An arginine from the Arg-His-Gly motif, the signature of its family, marked the binding site on this target, a histidine phosphatase family protein from Actinomycetota. The starting design was a 65-residue minibinder that met the site with loops and two helices. Nothing was tested at the bench: all structures and changes in binding here were computed by a model.

Target sequence: MGESASDRGNAPSDTGNATSTTAGAPKVLMVRHGESEWNVLGKWQGRADIALTEAGREQARAAADYVRTTALPVTRVLASTLRRAHETAEIIAERLGLAAVMTDERLVETDVGPWEGLRADEIEAGWPRYLRDRKTPPGFEPPDQVFARATQAIREAALVGEHTLIVSHSGVIRTVRRIMTVHDRRLHNLEGCTFSLDESGQLRAHDFVTLVANTRDTVNDSV

Starting binder: SFFYFGDFDIERFEKIARKVAKKYLGKKFTEEIFDKLFDKFYLHINEIQNPRTDEIDEEKLASLI

Here is the predicted structure of the unmutated complex.
């Protein structure tokens, strides 16, 4: 696996192993969990411990196959403690023949407070204009708190000396990218990005990576 | 905006909704009119946006104008 750091959203490409003492290839790949029951219903999940759908489990298996067939460097798997992320990670690790998944509570989804279990229309009805104005209600986790806990975990993973796949959540990945002032967009299941530490020890987020061949994501239909 | 809302992308939804409103209203379009329409679009968002695919039904949007 070579340097693929700044590429947009496509499968990583091998750039060769001339990455000795330079800023090396990213050590962390962080992706959103597979489809959950509440993804199907359009309900905000937050800390609710919602299970994967069978389609979500199939996505996890397909992601593992993609990692294997494209030789992406994944040697350990770390996950949020929420079971949609943990189960996604377990399926991937088992299929790749890797050690048991470690979990980390710092990787859990944003606590969405009173919006847990609500659809966007229910949120709009109860909190007019909040979604549109990017306001959050009391009890919603502050973005700086999400950023702080997530980047602690990402930084630690980057220092382990292995290539870590982190399975986490859309809100976490997007919050980290927004605070780092890099491009942000909606993540489909099993999408995410890579991270590395630069020579000064600063965390860098790179372009999007997609682990599942996506029949739902057509350029013509999404914008 | 400094924070973001998980699985939902309000910026993308608003951009598409504005595009549809401009197309349908033509010269009658104003930001003031769109502001009121957008509140209505949001109250119907589960009819407009497929939560599984993030696909937006532009005909449904137009029907609310």
């Amino acid at each position: 696996m070579g340097e693929s750091a700044s590429d947009r959203g496509n499968a990583p490409s091998d750039t060769g192993n001339a990455t000795s003492t330079t800023a090396g290839a990213p050590k962390v790949l962080m992706v959103r969990h597979g489809e959950s029951e509440w993804n199907v219903l359009g309900k905000w999940q937050g800390r609710a411990d919602i299970a994967l759908t069978e389609a979500g489990r199939e996505q996890a298996r397909a992601a593992a196959d993609y990692v294997r067939t494209t030789a992406l460097p994944v040697t350990r798997v770390l996950a949020s403690t929420l079971r949609r992320a943990h189960e996604t990670a377990e399926i991937i690790a088992e299929r790749l023949g890797l050690a048991a998944v470690m979990t980390d509570e710092r990787l859990v989804e944003t606590d969405v407070g009173p919006w847990e279990g609500l659809r966007a229309d229910e949120i709009e009805a109860g909190w007019p204009r909040y979604l549109r104005d990017r306001k959050t209600p009391p009890g919603f986790e502050p973005p700086d708190q999400v950023f702080a806990r997530a980047t602690q975990a990402i930084r630690e993973a980057a220092l382990v000396g292995e290539h870590t796949l982190i399975v986490s959540h859309s809100g976490v990945i997007r919050t980290v990218r927004r605070i780092m002032t890099v491009h942000d967009r909606r993540l489909h299941n099993l999408e995410g990005c890579t991270f590395s530490l630069d020579e000064s020890g600063q965390l860098r987020a790179h372009d999007f990576v997609t682990l599942v061949a996506n029949t739902r994501d057509t350029v013509n239909d999404s914008v | 905006s400094f924070f973001y809302f998980g699985d939902f992308d309000i910026e993308r939804f608003e951009k598409i909704a504005r595009k549809v409103a401009k197309k349908y209203l033509g010269k009658k379009f104003t930001e003031e009119i769109f502001d009121k329409l957008f509140d209505k679009f949001y109250l119907h968002i589960n009819e407009i946006q497929n939560p599984r695919t993030d696909e937006i039904d532009e005909e449904k949007l137009a029907s609310l104008i």

Binder Asp7 formed a salt bridge with that arginine, target Arg32, while binder Asp35 and Asp39 paired with target Arg129 and Arg132. Each mutant was made from the running best, initially this design, and compared with it.

## Mutant 1: F2I

Binder Phe2, in the N-terminal loop, rested against target Ile179. Per the model, F2I probably boosted affinity for the target. Ile2 only brushed target Pro143, Arg178 and Ile179, so its contacts did not explain the gain, though a smaller hydrophobic side chain may have let the loop settle more easily. This mutant became the running best.

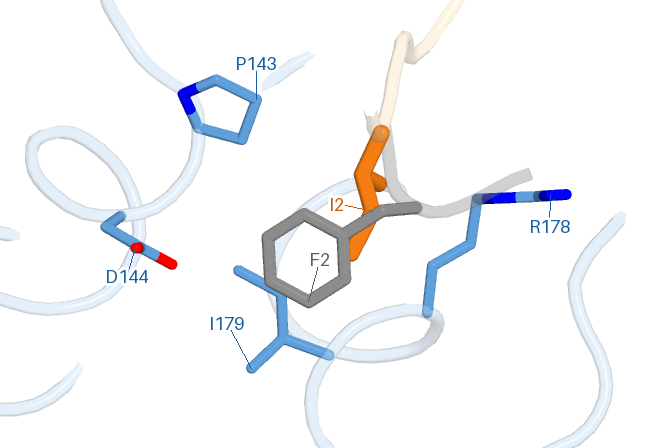
F2I near target Pro143, Arg178 and Ile179, with the old side chain in gray, the new one in orange and target residues in blue. Throughout, dashed lines are the polar contacts of just the one model drawn; some don't hold up in repeat predictions, and the text doesn't count them.

## Mutant 2: R52K

In a later loop, binder Arg52 made a salt bridge with target Glu35 and leaned on Val40. With R52K introduced, the prediction was much looser binding. The model could not place the mutant with confidence, and the edit was dropped. Lysine kept the positive charge, so the site may have needed arginine's longer reach and flat guanidinium group, which can engage both oxygens of a carboxylate.

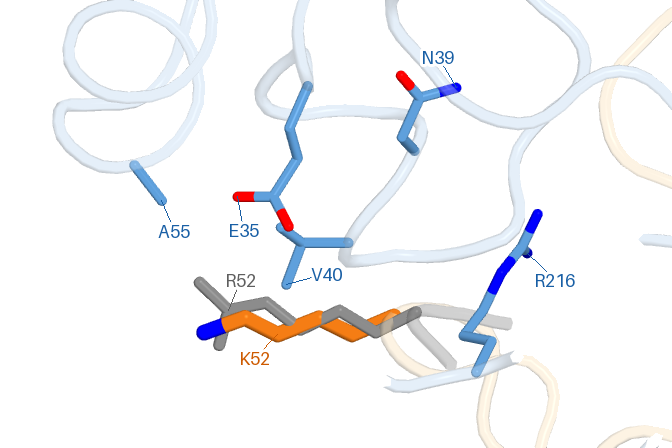
R52K with target Glu35, Asn39 and Val40.

## Mutant 3: Y4H

Binder Tyr4, in the N-terminal loop, lay against target Arg174. Y4H was predicted to be unfavorable for binding. His4 touched target Arg134 instead, and binder Phe3 lost its contact with target Lys135. The smaller, more polar ring perhaps filled the space less well, and Tyr4 stayed.

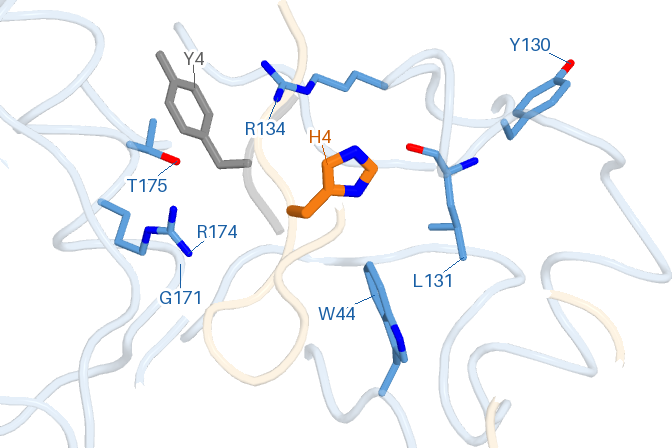
Y4H among target Leu131, Arg134 and Arg174.

## Mutant 4: I10W

From the first helix, binder Ile10 pressed against target Arg132. Binding-wise, the I10W variant was predicted to be severely impaired. No reliable arrangement of the complex emerged. A plausible inference was that the bulky indole could not fit beside an arginine also engaged by the binder's second helix. Ile10 was kept.

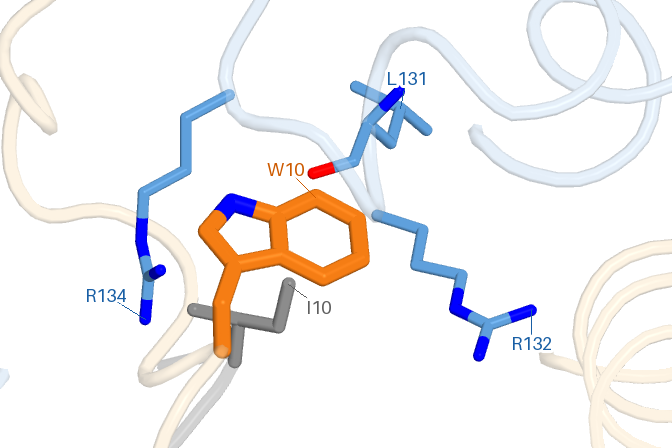
I10W beside target Leu131, Arg132 and Arg134.

## Mutant 5: T53Y

Binder Thr53, a loop residue, only grazed target Asp217. The computed verdict on T53Y was that binding worsened. Tyr53 just reached target Asn220, binder Phe3 lost target Lys135, and binder Asn46 traded its hydrogen bond to the backbone of target Asp121 for one to the side chain. The ring apparently found little to bury itself against, though these small shifts gave no clear cause. The edit was discarded.

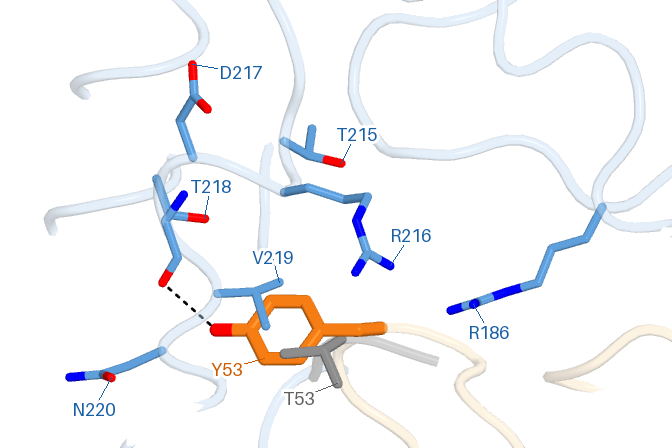
T53Y with target Arg186, Asp217 and Asn220.

## Mutant 6: Y4R

This edit returned to binder Tyr4 and its contact with target Arg174. According to the model, Y4R probably lowered affinity sharply. The binder's position became uncertain, and Tyr4 was again retained. Both replacements suggested that a large, neutral aromatic ring suited this spot, and arginine may have added repulsion from the target's own arginines.

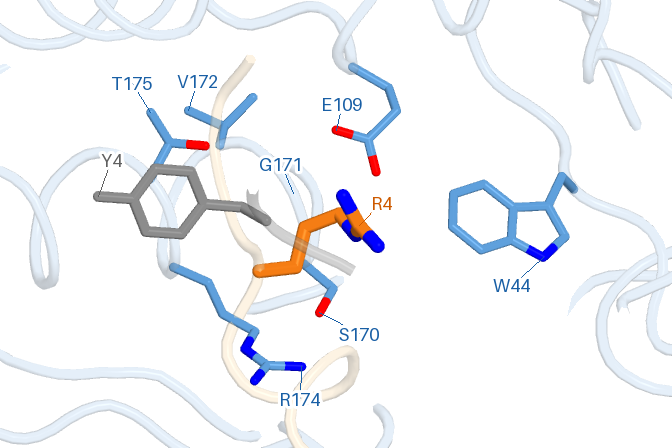
Y4R, overlaid on the earlier design's pose, near target Trp44, Gly171 and Arg174.

## Mutant 7: R12W

Binder Arg12, on the first helix, made only glancing contact with target Asn220 and Asp221. Introducing R12W gave far looser predicted binding, with no trustworthy pose. Such light contacts hardly explained so large a loss. A flexible cation may simply have suited this polar, acidic stretch better than a rigid indole. The running best kept Arg12.

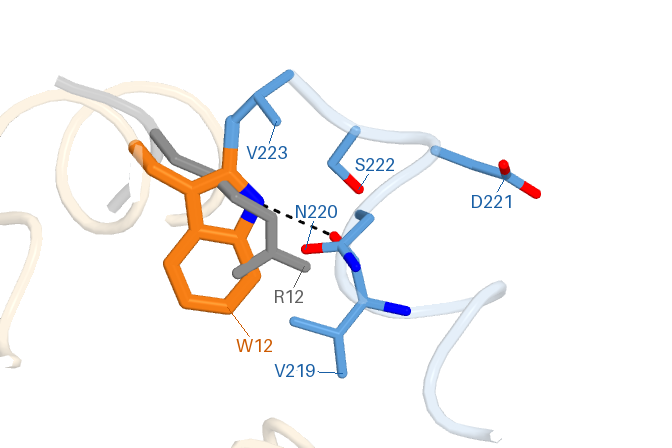
R12W alongside target Asn220, Asp221 and Val223.

## Mutant 8: D54W

Binder Asp54, in the same loop as Arg52, sat against target Arg186 and formed a salt bridge with it. D54W came out as favorable for predicted binding. Trp54 spread across target Arg186, Leu187, His188 and Asp217, while binder Asp9 picked up a salt bridge to Arg186 and binder Phe8 reached target Leu131.

There were apparent costs: binder Arg12 came near the like-charged Arg186, binder Asp7 lost its hydrogen bond to target Asn39, and binder Phe3 and Phe5 let go of target Lys135 and Arg134, respectively. The indole's broad packing probably outweighed these, especially with another aspartate taking over the charge pairing. D54W joined F2I in the running best.

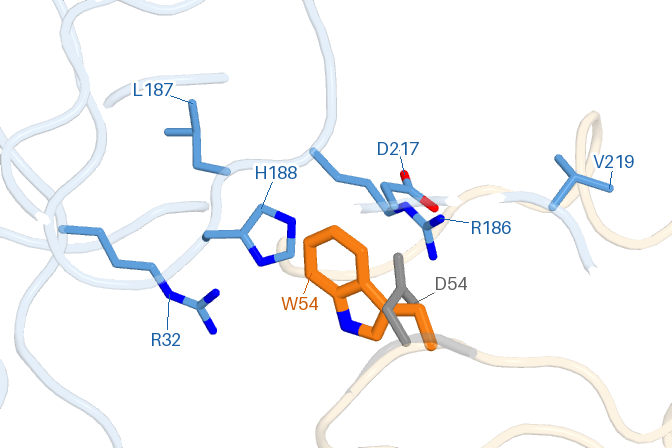
D54W with target Arg186, Leu187, His188 and Asp217.

## Mutant 9: R52V

Binder Arg52 still paired with target Glu35 and touched Val40. In binding terms, the R52V variant was modelled as badly impaired, and it could not be docked with any certainty. Valine had neither the charge nor the length to pair with Glu35. Since lysine had also fared poorly, the site seemed to need arginine's shape as well as its charge, and Arg52 stayed.

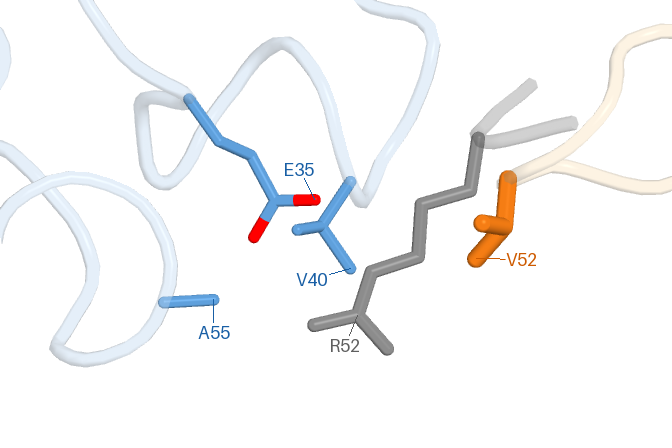
R52V, overlaid on the earlier design's pose, near target Glu35, Val40 and Ala55.

## Mutant 10: G6L

In the N-terminal loop, the backbone of binder Gly6 hydrogen-bonded to target Arg174. The predicted verdict for G6L was greatly worsened binding. The binder shifted on the target, leaving Leu6 just skimming target Trp44. Binder Phe8 and Ile56 lost their backbone hydrogen bonds to target Arg174 and Asn220, respectively, and binder Trp54 left target Asp217. Glycine has no side chain and can adopt unusual backbone angles, either of which may have let the loop sit so close. It was retained.

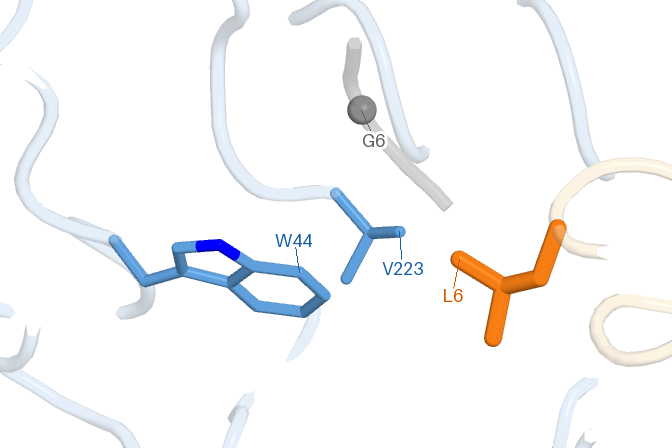
G6L, with the two binders overlaid, and target Trp44 and Val223.

## Mutant 11: P51L

Binder Pro51, just ahead of Arg52 in its loop, nestled against target Val40, Leu41 and Gly42. By the model's estimate, P51L probably reduced affinity a great deal. Leu51 kept only Gly42, binder Arg52 lost target Val40, and binder Trp54 lost target Asp217. Proline's ring restricts the backbone, so it likely held this loop in a shape that presented its neighbors well. The edit was not carried forward.

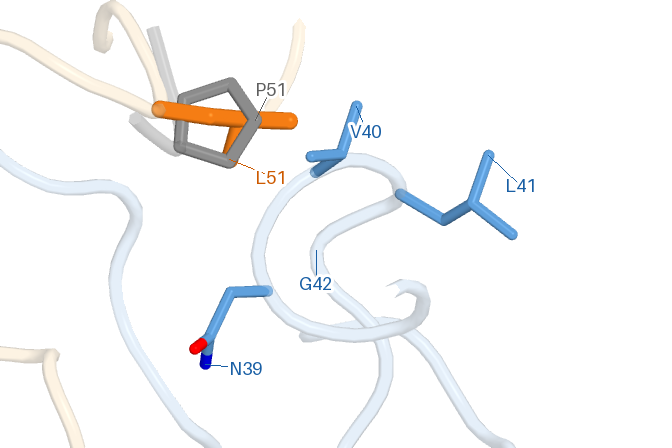
P51L next to target Val40, Leu41 and Gly42.

## Mutant 12: W54H

Binder Trp54 covered target Arg186, Leu187, His188 and Asp217. Once W54H was introduced, much looser binding was expected. His54 touched and hydrogen-bonded to Arg186 alone. Binder Asp9 lost its salt bridge to that arginine, and binder Phe8 lost target Leu131 and Arg174; new packing by binder Tyr4, Ile10 and Glu11 evidently did not compensate. Histidine, like the original aspartate, offered a polar link but little coverage, which suggested that surface area mattered more here. Trp54 remained.

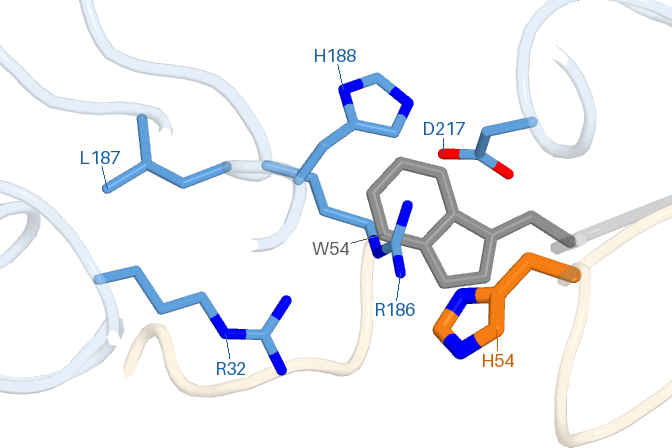
W54H with target Arg186, Leu187, His188 and Asp217.

## Mutant 13: Y42L

On the second helix, binder Tyr42 lay against target Glu124 and Leu131. Y42L was computed to be strongly favorable for binding. Leu42 kept Glu124 and exchanged Leu131 for Arg132. Elsewhere, binder Phe8 gained target Ala120 but lost its backbone hydrogen bond to Arg174, while binder Glu11 and Lys15 settled against target Arg134 and Val223, respectively. The compact leucine may have fitted better against the nonpolar stems of the charged side chains, letting the binder seat more snugly. Y42L entered the running best.

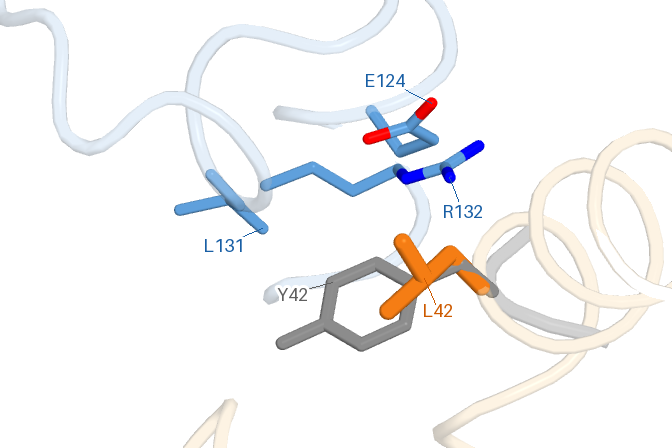
Y42L among target Glu124, Leu131 and Arg132.

## Mutant 14: E11M

Binder Glu11, on the first helix, lay along target Arg134 and made a salt bridge with it. For E11M, the model's verdict was roughly steady binding. Met11 kept the packing without the charge, and binder Ile2 gained contact with target Pro143. The salt bridge seemed to contribute little, or else the nonpolar contacts made up for it. The running best kept Glu11.

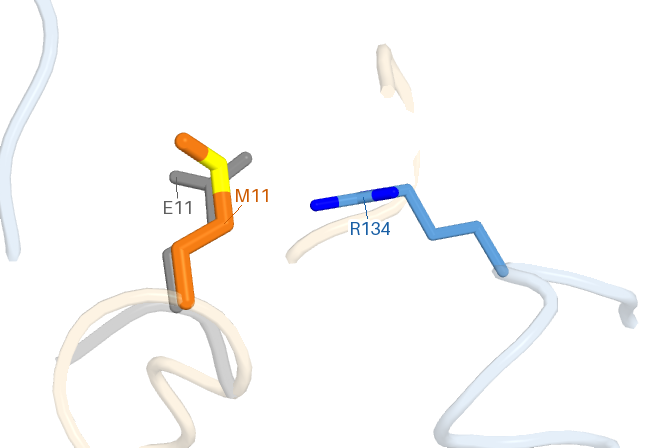
E11M beside target Arg134.

## Mutant 15: K15R

Further along that helix, binder Lys15 touched the target's last residue, Val223, and hydrogen-bonded to its backbone. Per the model, K15R probably left affinity about the same. Arg15 only brushed target Asp221; binder Phe3 swapped target Pro143 for Arg134, and binder Glu55 reached target Thr218. Chain ends are often mobile, which may be why either cation served. Lys15 stayed.

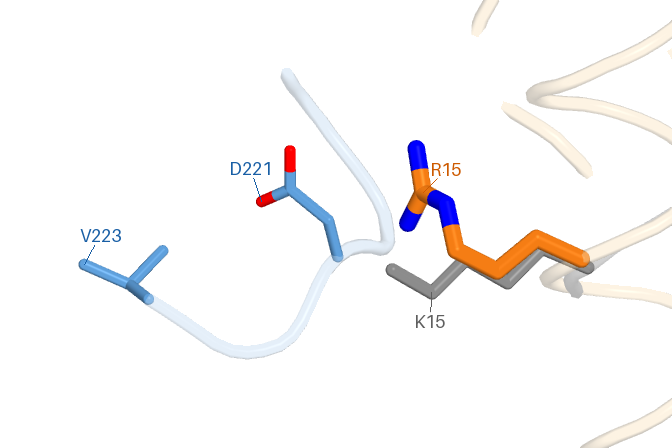
K15R near target Asp221 and Val223.

## What this target wanted

The best design overall was mutant 13, carrying F2I/Y42L/D54W. Its interface was modelled with confidence, and it was predicted to bind far better than the start.

Final binder: SIFYFGDFDIERFEKIARKVAKKYLGKKFTEEIFDKLFDKFLLHINEIQNPRTWEIDEEKLASLI

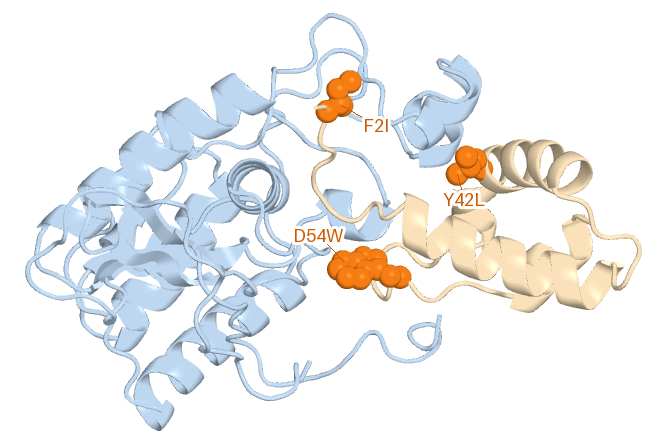
The final complex, with the target in pale blue, the binder in pale orange and the side chains that differ from the start as orange spheres.

The predictions favored a binder that met this arginine-rich site with acidic residues and well-fitted packing. Binder Asp7, Asp9, Asp35 and Asp39 supplied salt bridges to target Arg32, Arg186, Arg129 and Arg132, though none was tested by an edit.

In the binder's N-terminal loop, the model preferred isoleucine at 2, a large neutral aromatic at 4 and glycine at 6. On the helices, it favored compact aliphatic side chains at 10 and 42, both against target Arg132, and arginine over tryptophan at 12, while 11 and 15 tolerated the substitutions tried. The later loop did best with proline at 51 against target Val40 to Gly42, arginine at 52 for target Glu35, and a broad indole at 54 over target Arg186 to His188.

The predictions argued against added bulk at binder positions 6, 10 and 53, histidine or arginine at 4, loss of the proline at 51, a small polar residue at 54, and treating lysine as a stand-in for Arg52.